Shaping a nanobody against NEDD8

A lone tryptophan stands out near the C-terminal end of our target, a form of the ubiquitin-like protein NEDD8. Its broad ring offers both an oily face and a hydrogen-bond donor.

The target sequence: MLIKVKTLTGKEIEIDIEPTDKVERIKERVEEKEGIPPQQQRLIYSGKQMNDEKTAADYKIQGGSVLHLVLWAVGLGLYQL

The starting binder, a 121-residue nanobody: EVQLVESGGGLVQPGGSLRLSCAASGSIDTILDMAWYRQAPGKGRELVAGIRLGDITDYADSVKGRFTISRDNAKNTLYLQMNSLRPEDTAVYYCAFLIYDRRRDPIKDYWGQGTLVTVSS

Co-folded model of the target and the binder:
Amino acid sequence: MLIKVKTLTGKEIEIDIEPTDKVERIKERVEEKEGIPPQQQRLIYSGKQMNDEKTAADYKIQGGSVLHLVLWAVGLGLYQL
Amino acid sequence: EVQLVESGGGLVQPGGSLRLSCAASGSIDTILDMAWYRQAPGKGRELVAGIRLGDITDYADSVKGRFTISRDNAKNTLYLQMNSLRPEDTAVYYCAFLIYDRRRDPIKDYWGQGTLVTVSS
């Protein structure tokens, strides 16, 4: 199923996932498209930060769902000069 | 529109304490992160302490053991308890919130205007 991942800058990417895919797998798909290591990624869906060990089905993600990507290095509390 | 207002800054002697508050106004869906930053004259802005979703706290090494970040979710208010203050803690302190709001731009950062803390004899 196709889902969208949206960044703080408003960039949207589409990734193809299965309901059984773990969130860490979703982050790997994002890495393939954007080059961002999964360890730097925070995925937010419906106001909740997604746990790497849960699946897309656990969060009830469907085709056309929009996930929000926030980077640990860019989010609040993590900026280094 | 969401507005952040800091308070509690002032002049304090070394070894003293201050408590900063940051109140958010407006209609807020979900707060993801809250943090305090500071900027001393002629220097860059630096993280002091943060609270992430799930109550995960983080502190700059220079303030660990002296500063405590906390929040009141019912009031959308962030606090910074600053103990054992030193002259090098002198700075303008800013609060910042990372907010998820489906009605606007789903994730956006908001910043206060700052509150001055001066630690001097």

Every structure and outcome here is computed, with no binding measurements behind it. Numbering runs sequentially along each chain, without an antibody scheme. Each trial edits the binding loops (CDR1, CDR2 and CDR3) of the best nanobody so far, called the parent.

Q: If we introduce Y100D/I107L, should we expect the binder to improve?

A: No, expect a decline. In CDR3, an aromatic ring gives way to a negative charge, and isoleucine to its isomer leucine. Neither the starting design nor the variant is placed reliably on the target, so contacts cannot explain the drop.

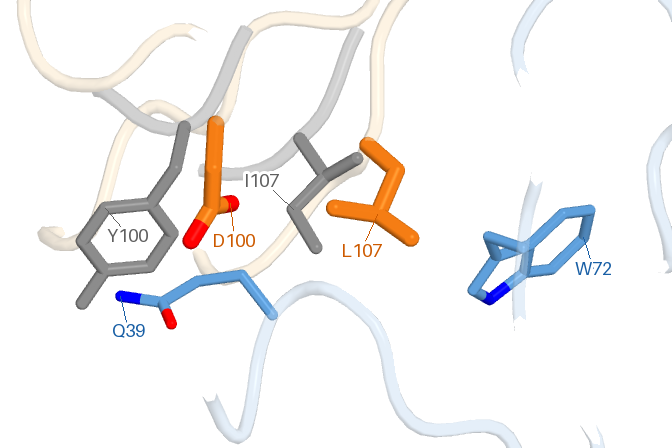
Y100D/I107L near target Q39 and W72, with the old binder overlaid on the new pose, old side chains gray, new ones orange and target residues blue. In every panel, a dashed line is a polar contact in that particular model; the text goes by what most predictions agree on, which may be fewer bonds.

Q: If M34K/R52I is the only difference from the parent, does binding remain the same?

A: Yes, predicted binding is about the same. CDR1 gains a positive charge and CDR2 trades one for a hydrophobic side chain. The pose remains uncertain, and the parent stays.

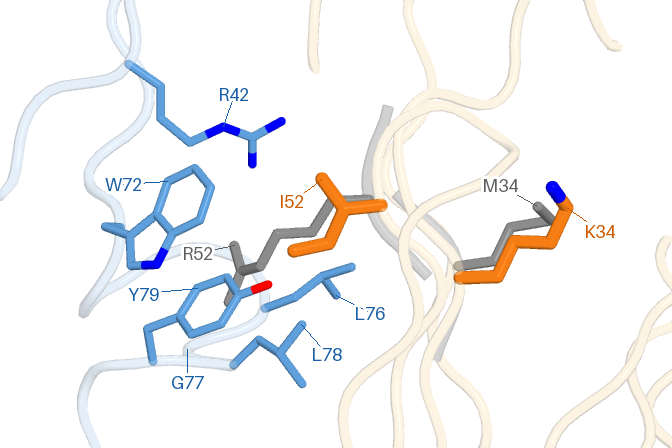
M34K/R52I with target R42, W72 and L76 through Y79.

Q: Is D33T/R52T harmful or helpful to the complex?

A: Harmful, by prediction. Small, neutral threonines replace an acid in CDR1 and a base in CDR2. There is still no trustworthy interface to interpret, and both edits are dropped.

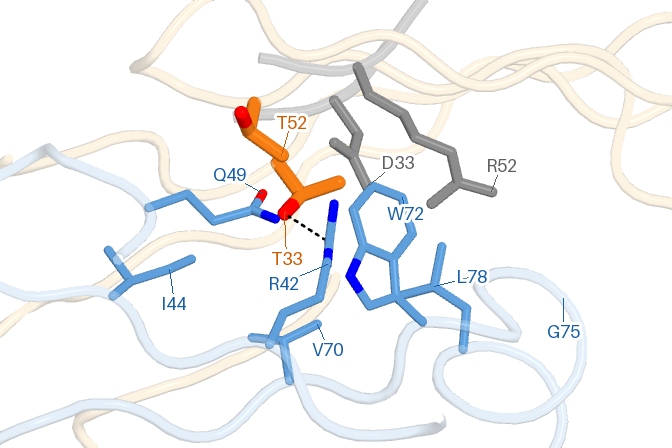
D33T/R52T with target residues including R42, I44 and W72.

Q: Does the L53M/Y100D/I107L/D109S variant lose affinity for the target?

A: Yes, predicted affinity falls. The first trial's edits return, joined by a flexible methionine in CDR2 and the removal of an acid from CDR3. With no settled pose, the cause is unclear. The starting design remains the parent.

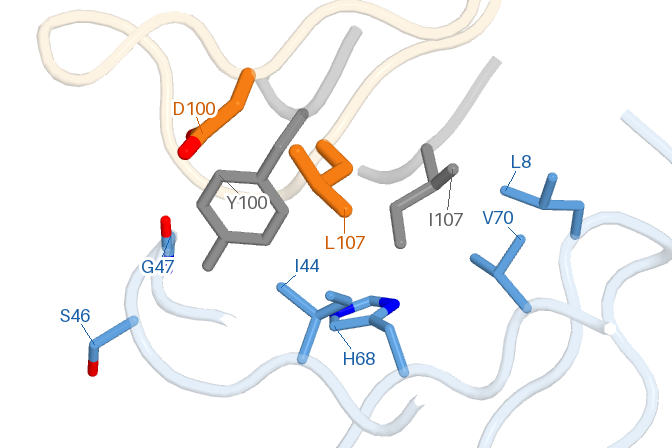
Y100D and I107L with target L8, I44, S46, G47, H68 and V70.

Q: Would the L32F/R52W/D101S/D109L variant outcompete the parent for the target?

A: Yes, it is predicted to, and a credible pose appears. F32 in CDR1 rests on target I44 and G47, W52 in CDR2 meets target W72, and L109 in CDR3 lies against target Y79. Binder S101 has no consistent partner. Shedding charges and adding hydrophobic surface probably suits this oily face, though no single edit can take the credit. All four carry forward.

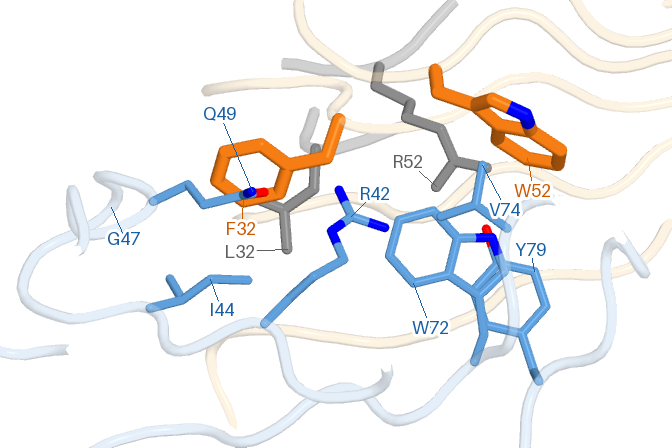
L32F and R52W with target residues including I44, G47 and W72.

Q: What's the likely effect of F32T/D58Q?

A: A large predicted loss in binding, and the pose becomes uncertain again. The parent's F32 covers target I44 and G47, while its D58 in CDR2 only grazes target V74. Threonine may be too small and polar to replace the ring, but either edit could be responsible. Neither is kept.

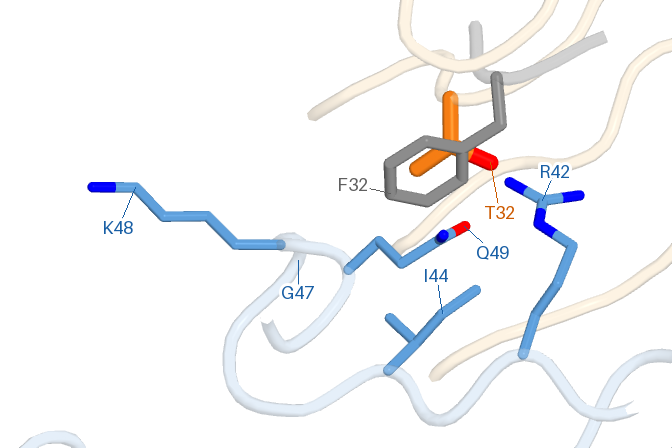
F32T with target R42, I44, G47, K48 and Q49.

Q: If we introduce D55G/P106D, should we expect the binder to improve?

A: Yes, improvement is expected. Position 55 in CDR2 has no stable target contact before or after, and D106 in CDR3 only brushes target H68, where proline sits snugly in the parent. The gains are next door: binder D105 hydrogen-bonds to H68 through its backbone, and binder I107 reaches target V70. Removing proline may let the loop settle differently. Framework Y37 loses its hydrogen bond to the target G77 backbone, but this becomes the parent.

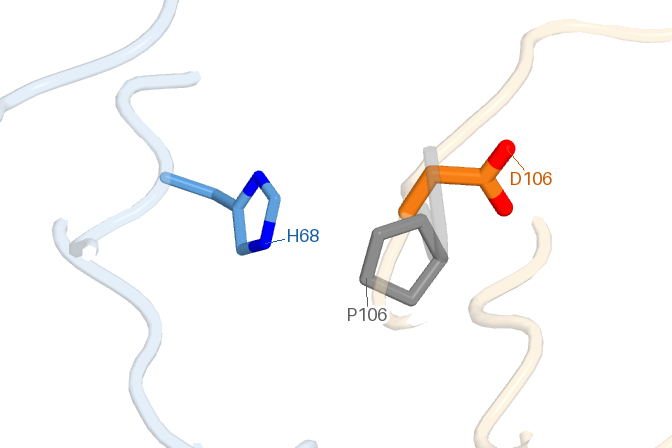
P106D beside target H68.

Q: If F32L/I56R is the only difference from the parent, does binding remain the same?

A: Yes, modelled binding is roughly unchanged, although the pose shifts. Binder L32 merely skims target R42, I44 and G47, and binder I107 leaves target V70. In CDR2, position 56 goes from grazing target Y79 and L81 to lying against W72. Arginine pairs well with aromatic rings, which may offset the looser packing. The parent stays.

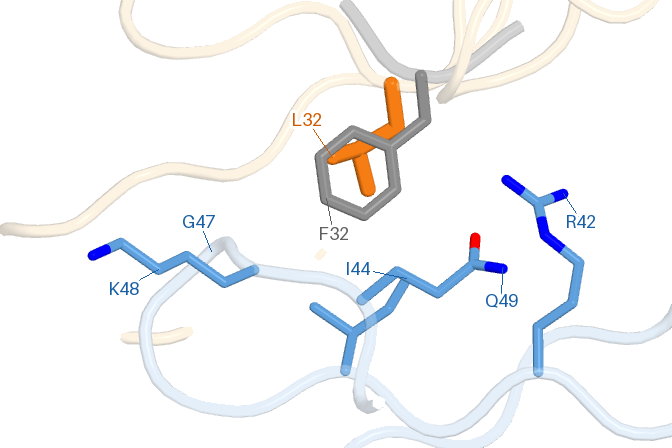
F32L with target R42, I44 and G47 through Q49.

Q: Is F32L/D33E/R102K/D105G harmful or helpful to the complex?

A: Very harmful, by prediction. Binder L32 keeps target G47 but loses I44, and binder G105 gives up the backbone hydrogen bond to target H68. E33 preserves the binder's salt bridge to target R42, and position 102 still lacks a steady partner. The pose shifts, bringing binder L53 onto target I44 and taking binder I107 off target V70. Loosening CDR1 and CDR3 together may explain the decline, and the edits are discarded.

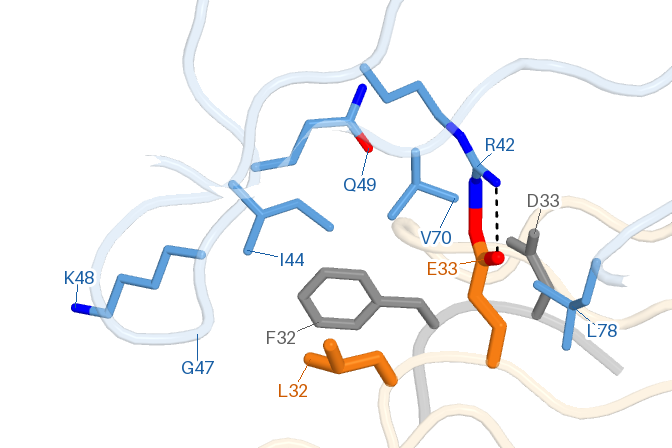
F32L and D33E with target residues including R42, I44 and G47.

Q: Does the L53S/I107L variant lose affinity for the target?

A: No, it gains predicted affinity. In CDR2, serine turns leucine's packing against target Q49 into a hydrogen bond, a natural match for an amide. In CDR3, L107 keeps target H68 and V70 and adds L8 and I44, although binder W52 slips off target W72. Leucine's shape seems to suit this patch, but I107L also appears in two earlier declines, so any benefit probably depends on context. Both edits carry forward.

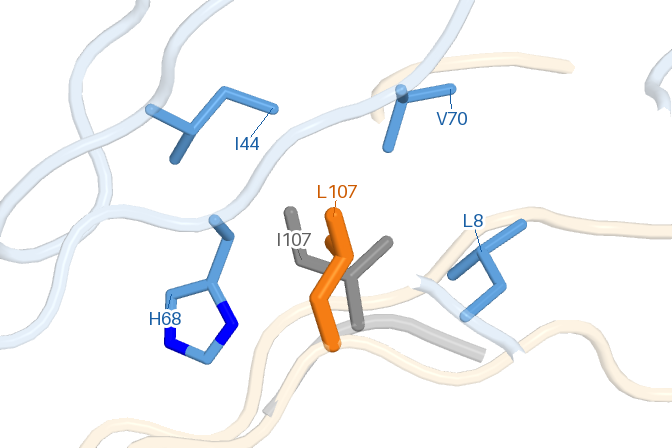
I107L with target L8, I44, H68 and V70.

Q: Would the D58R/L98Y variant outcompete the parent for the target?

A: No, it is predicted to lose badly, with no dependable pose. The parent's L98 in CDR3 nestles against target L8 and V70, where tyrosine may be too bulky. D58R reverses a charge in light contact with target A73 and G75. The effects cannot be separated, and the parent stays.

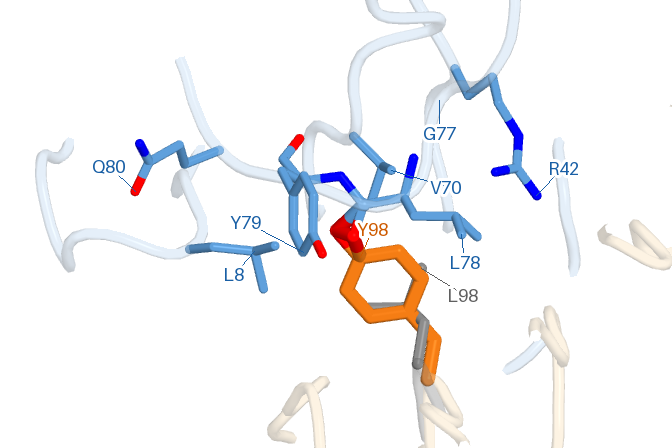
L98Y with target L8, R42, V70 and G77 through Q80.

Q: What's the likely effect of T30I/Y100G/D105N?

A: A large predicted gain in binding. Binder N105 keeps the backbone hydrogen bond to target H68 and loses the side-chain one, but now packs against target Y45 and S46 and bonds to the backbones of S46 and V66. Unlike aspartate, asparagine can donate hydrogen bonds from its side chain, which plausibly explains the fit.

Y100G removes a ring from target S46 and G47, perhaps making room for its neighbours: binder S101 now bonds backbone to backbone with G47, and binder R102 leans on S46. Position 30 in CDR1 still just brushes target G47, and binder L107 loses target V70. All three edits enter the parent, with the credit undivided.

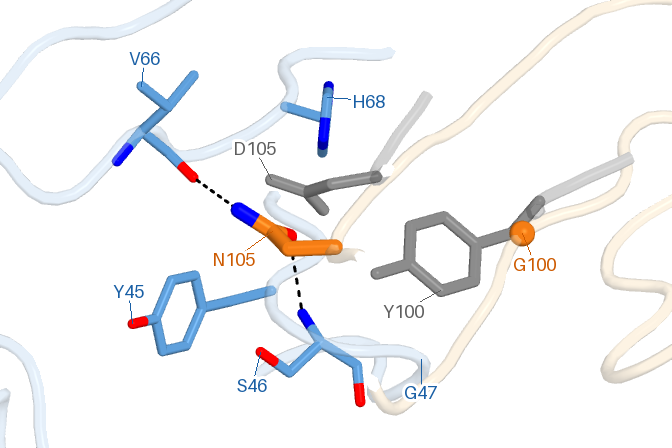
Y100G and D105N with target Y45, S46, G47, V66 and H68.

Q: If we introduce F32S/L107I/L109Y, should we expect the binder to improve?

A: No, expect a steep decline. Binder S32 loses target I44 and only grazes R42 and G47, binder I107 loses target L8, and position 109 moves from target Y79 to L8. As the pose shifts, binder L98 also leaves L8, and the S101 bond to target G47 breaks. Poorer coverage of the hydrophobic patch is a likely cause. The parent stays.

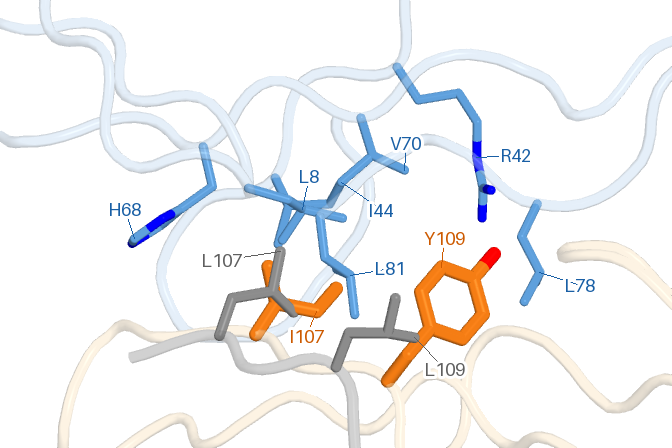
L107I and L109Y with target residues including L8, I44 and H68.

Q: If S53L/S101D/R102L/D106K is the only difference from the parent, does binding remain the same?

A: No, computed binding decreases sharply. Binder L53 touches target Q49 without serine's hydrogen bond, and binder D101 loses the backbone bond to target G47. Position 102 moves from target S46 to G47, while position 106 still skims target H68. The lost hydrogen bonds may matter, as may the rearranged charges in CDR3. Nothing is kept.

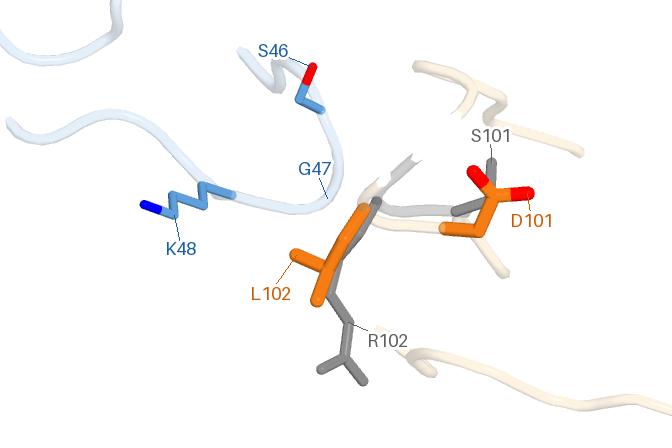
S101D and R102L with target S46, G47 and K48.

Q: Is S53D/N105S/D106N/L109M harmful or helpful to the complex?

A: It is predicted to be very harmful. Binder S105 retains only the backbone bond to target H68, perhaps being too short to reach Y45, S46 and V66. Binder D53 meets target Q49 without a hydrogen bond, M109 loses target Y79, and R102 comes off target S46. Position 106 keeps its faint contact with H68. These edits are dropped.

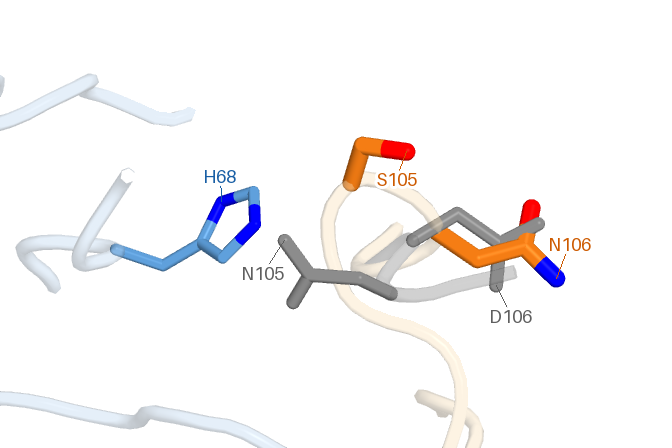
N105S and D106N near target H68, with the old binder overlaid on the new pose.

Q: Does the D33N variant lose affinity for the target?

A: No, it is expected to gain affinity. This lone CDR1 edit trades a salt bridge with target R42 for packing against target W72. Binder I30 settles onto target G47 and framework L47 onto target W72 and G75, while binder R102 leaves target S46. A neutral amide may be easier to bury beside tryptophan than a charged carboxylate. The edit carries forward.

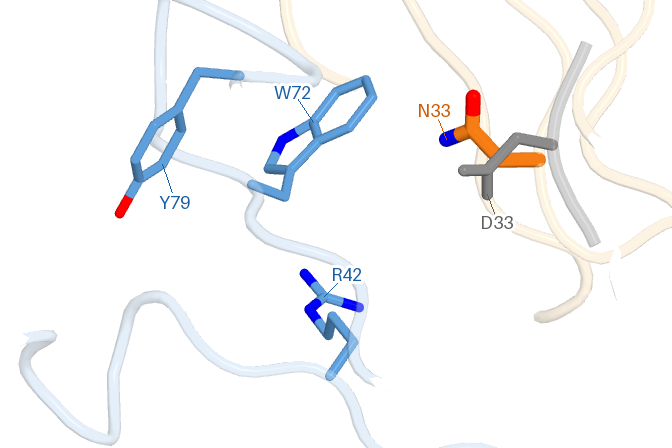
D33N with target R42, W72 and Y79.

Q: Would the N105G/L109F variant outcompete the parent for the target?

A: No, it is predicted to lose by a wide margin. Binder G105 keeps the backbone bond to target H68 but, lacking a side chain, loses Y45, S46 and V66. The parent's L109 now touches target L8 and L78, whereas F109 reaches only L8. Binder D58 also stops packing against target W72. The missing amide is a plausible cause, though it is not isolated. The parent stays.

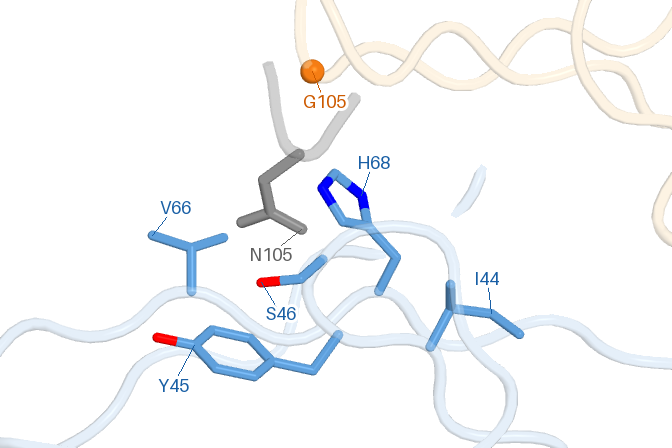
N105G with target I44, Y45, S46, V66 and H68.

The best design overall is the D33N variant, which has a confidently modelled interface and is predicted to bind far better than the start. It carries T30I/L32F/D33N/R52W/L53S/D55G/Y100G/D101S/D105N/P106D/I107L/D109L.

Its sequence: EVQLVESGGGLVQPGGSLRLSCAASGSIDIIFNMAWYRQAPGKGRELVAGIWSGGITDYADSVKGRFTISRDNAKNTLYLQMNSLRPEDTAVYYCAFLIGSRRRNDLKLYWGQGTLVTVSS

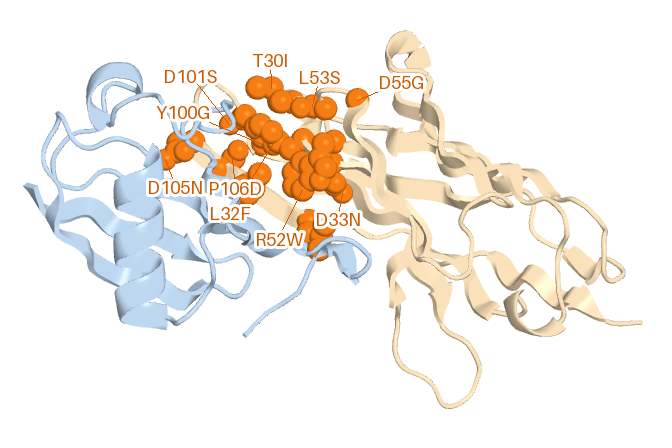
The whole final complex, with the target pale blue, the binder pale orange and side chains that differ from the start as orange spheres.

The predictions favor a binder that covers the target's hydrophobic patch around L8, I44 and V70. Phenylalanine at binder position 32 spans target I44 and G47 through Q49. Leucines at binder positions 98, 107 and 109 gather around target L8, together also reaching I44, H68, V70 and L78. Target W72 is surrounded by binder N33, L47, W52 and D58, with D58 also hydrogen-bonding to it.

They also favor polar groups that pair with the target's backbone: binder N105 with target S46 and V66, the backbone of binder S101 with target G47, and framework Y37 with target L78. At binder position 33, neutral asparagine is preferred to a salt-bridging aspartate, the only preference isolated by a single edit.

What to avoid is less certain, because it comes from grouped edits. The predictions disfavor variants with small polar residues at binder position 32, serine or glycine at 105, aromatic rings at 98 or 109, aspartate at 101, or a replacement for D58. Overall, they favor closely fitted hydrophobic side chains bordered by uncharged hydrogen-bonding groups.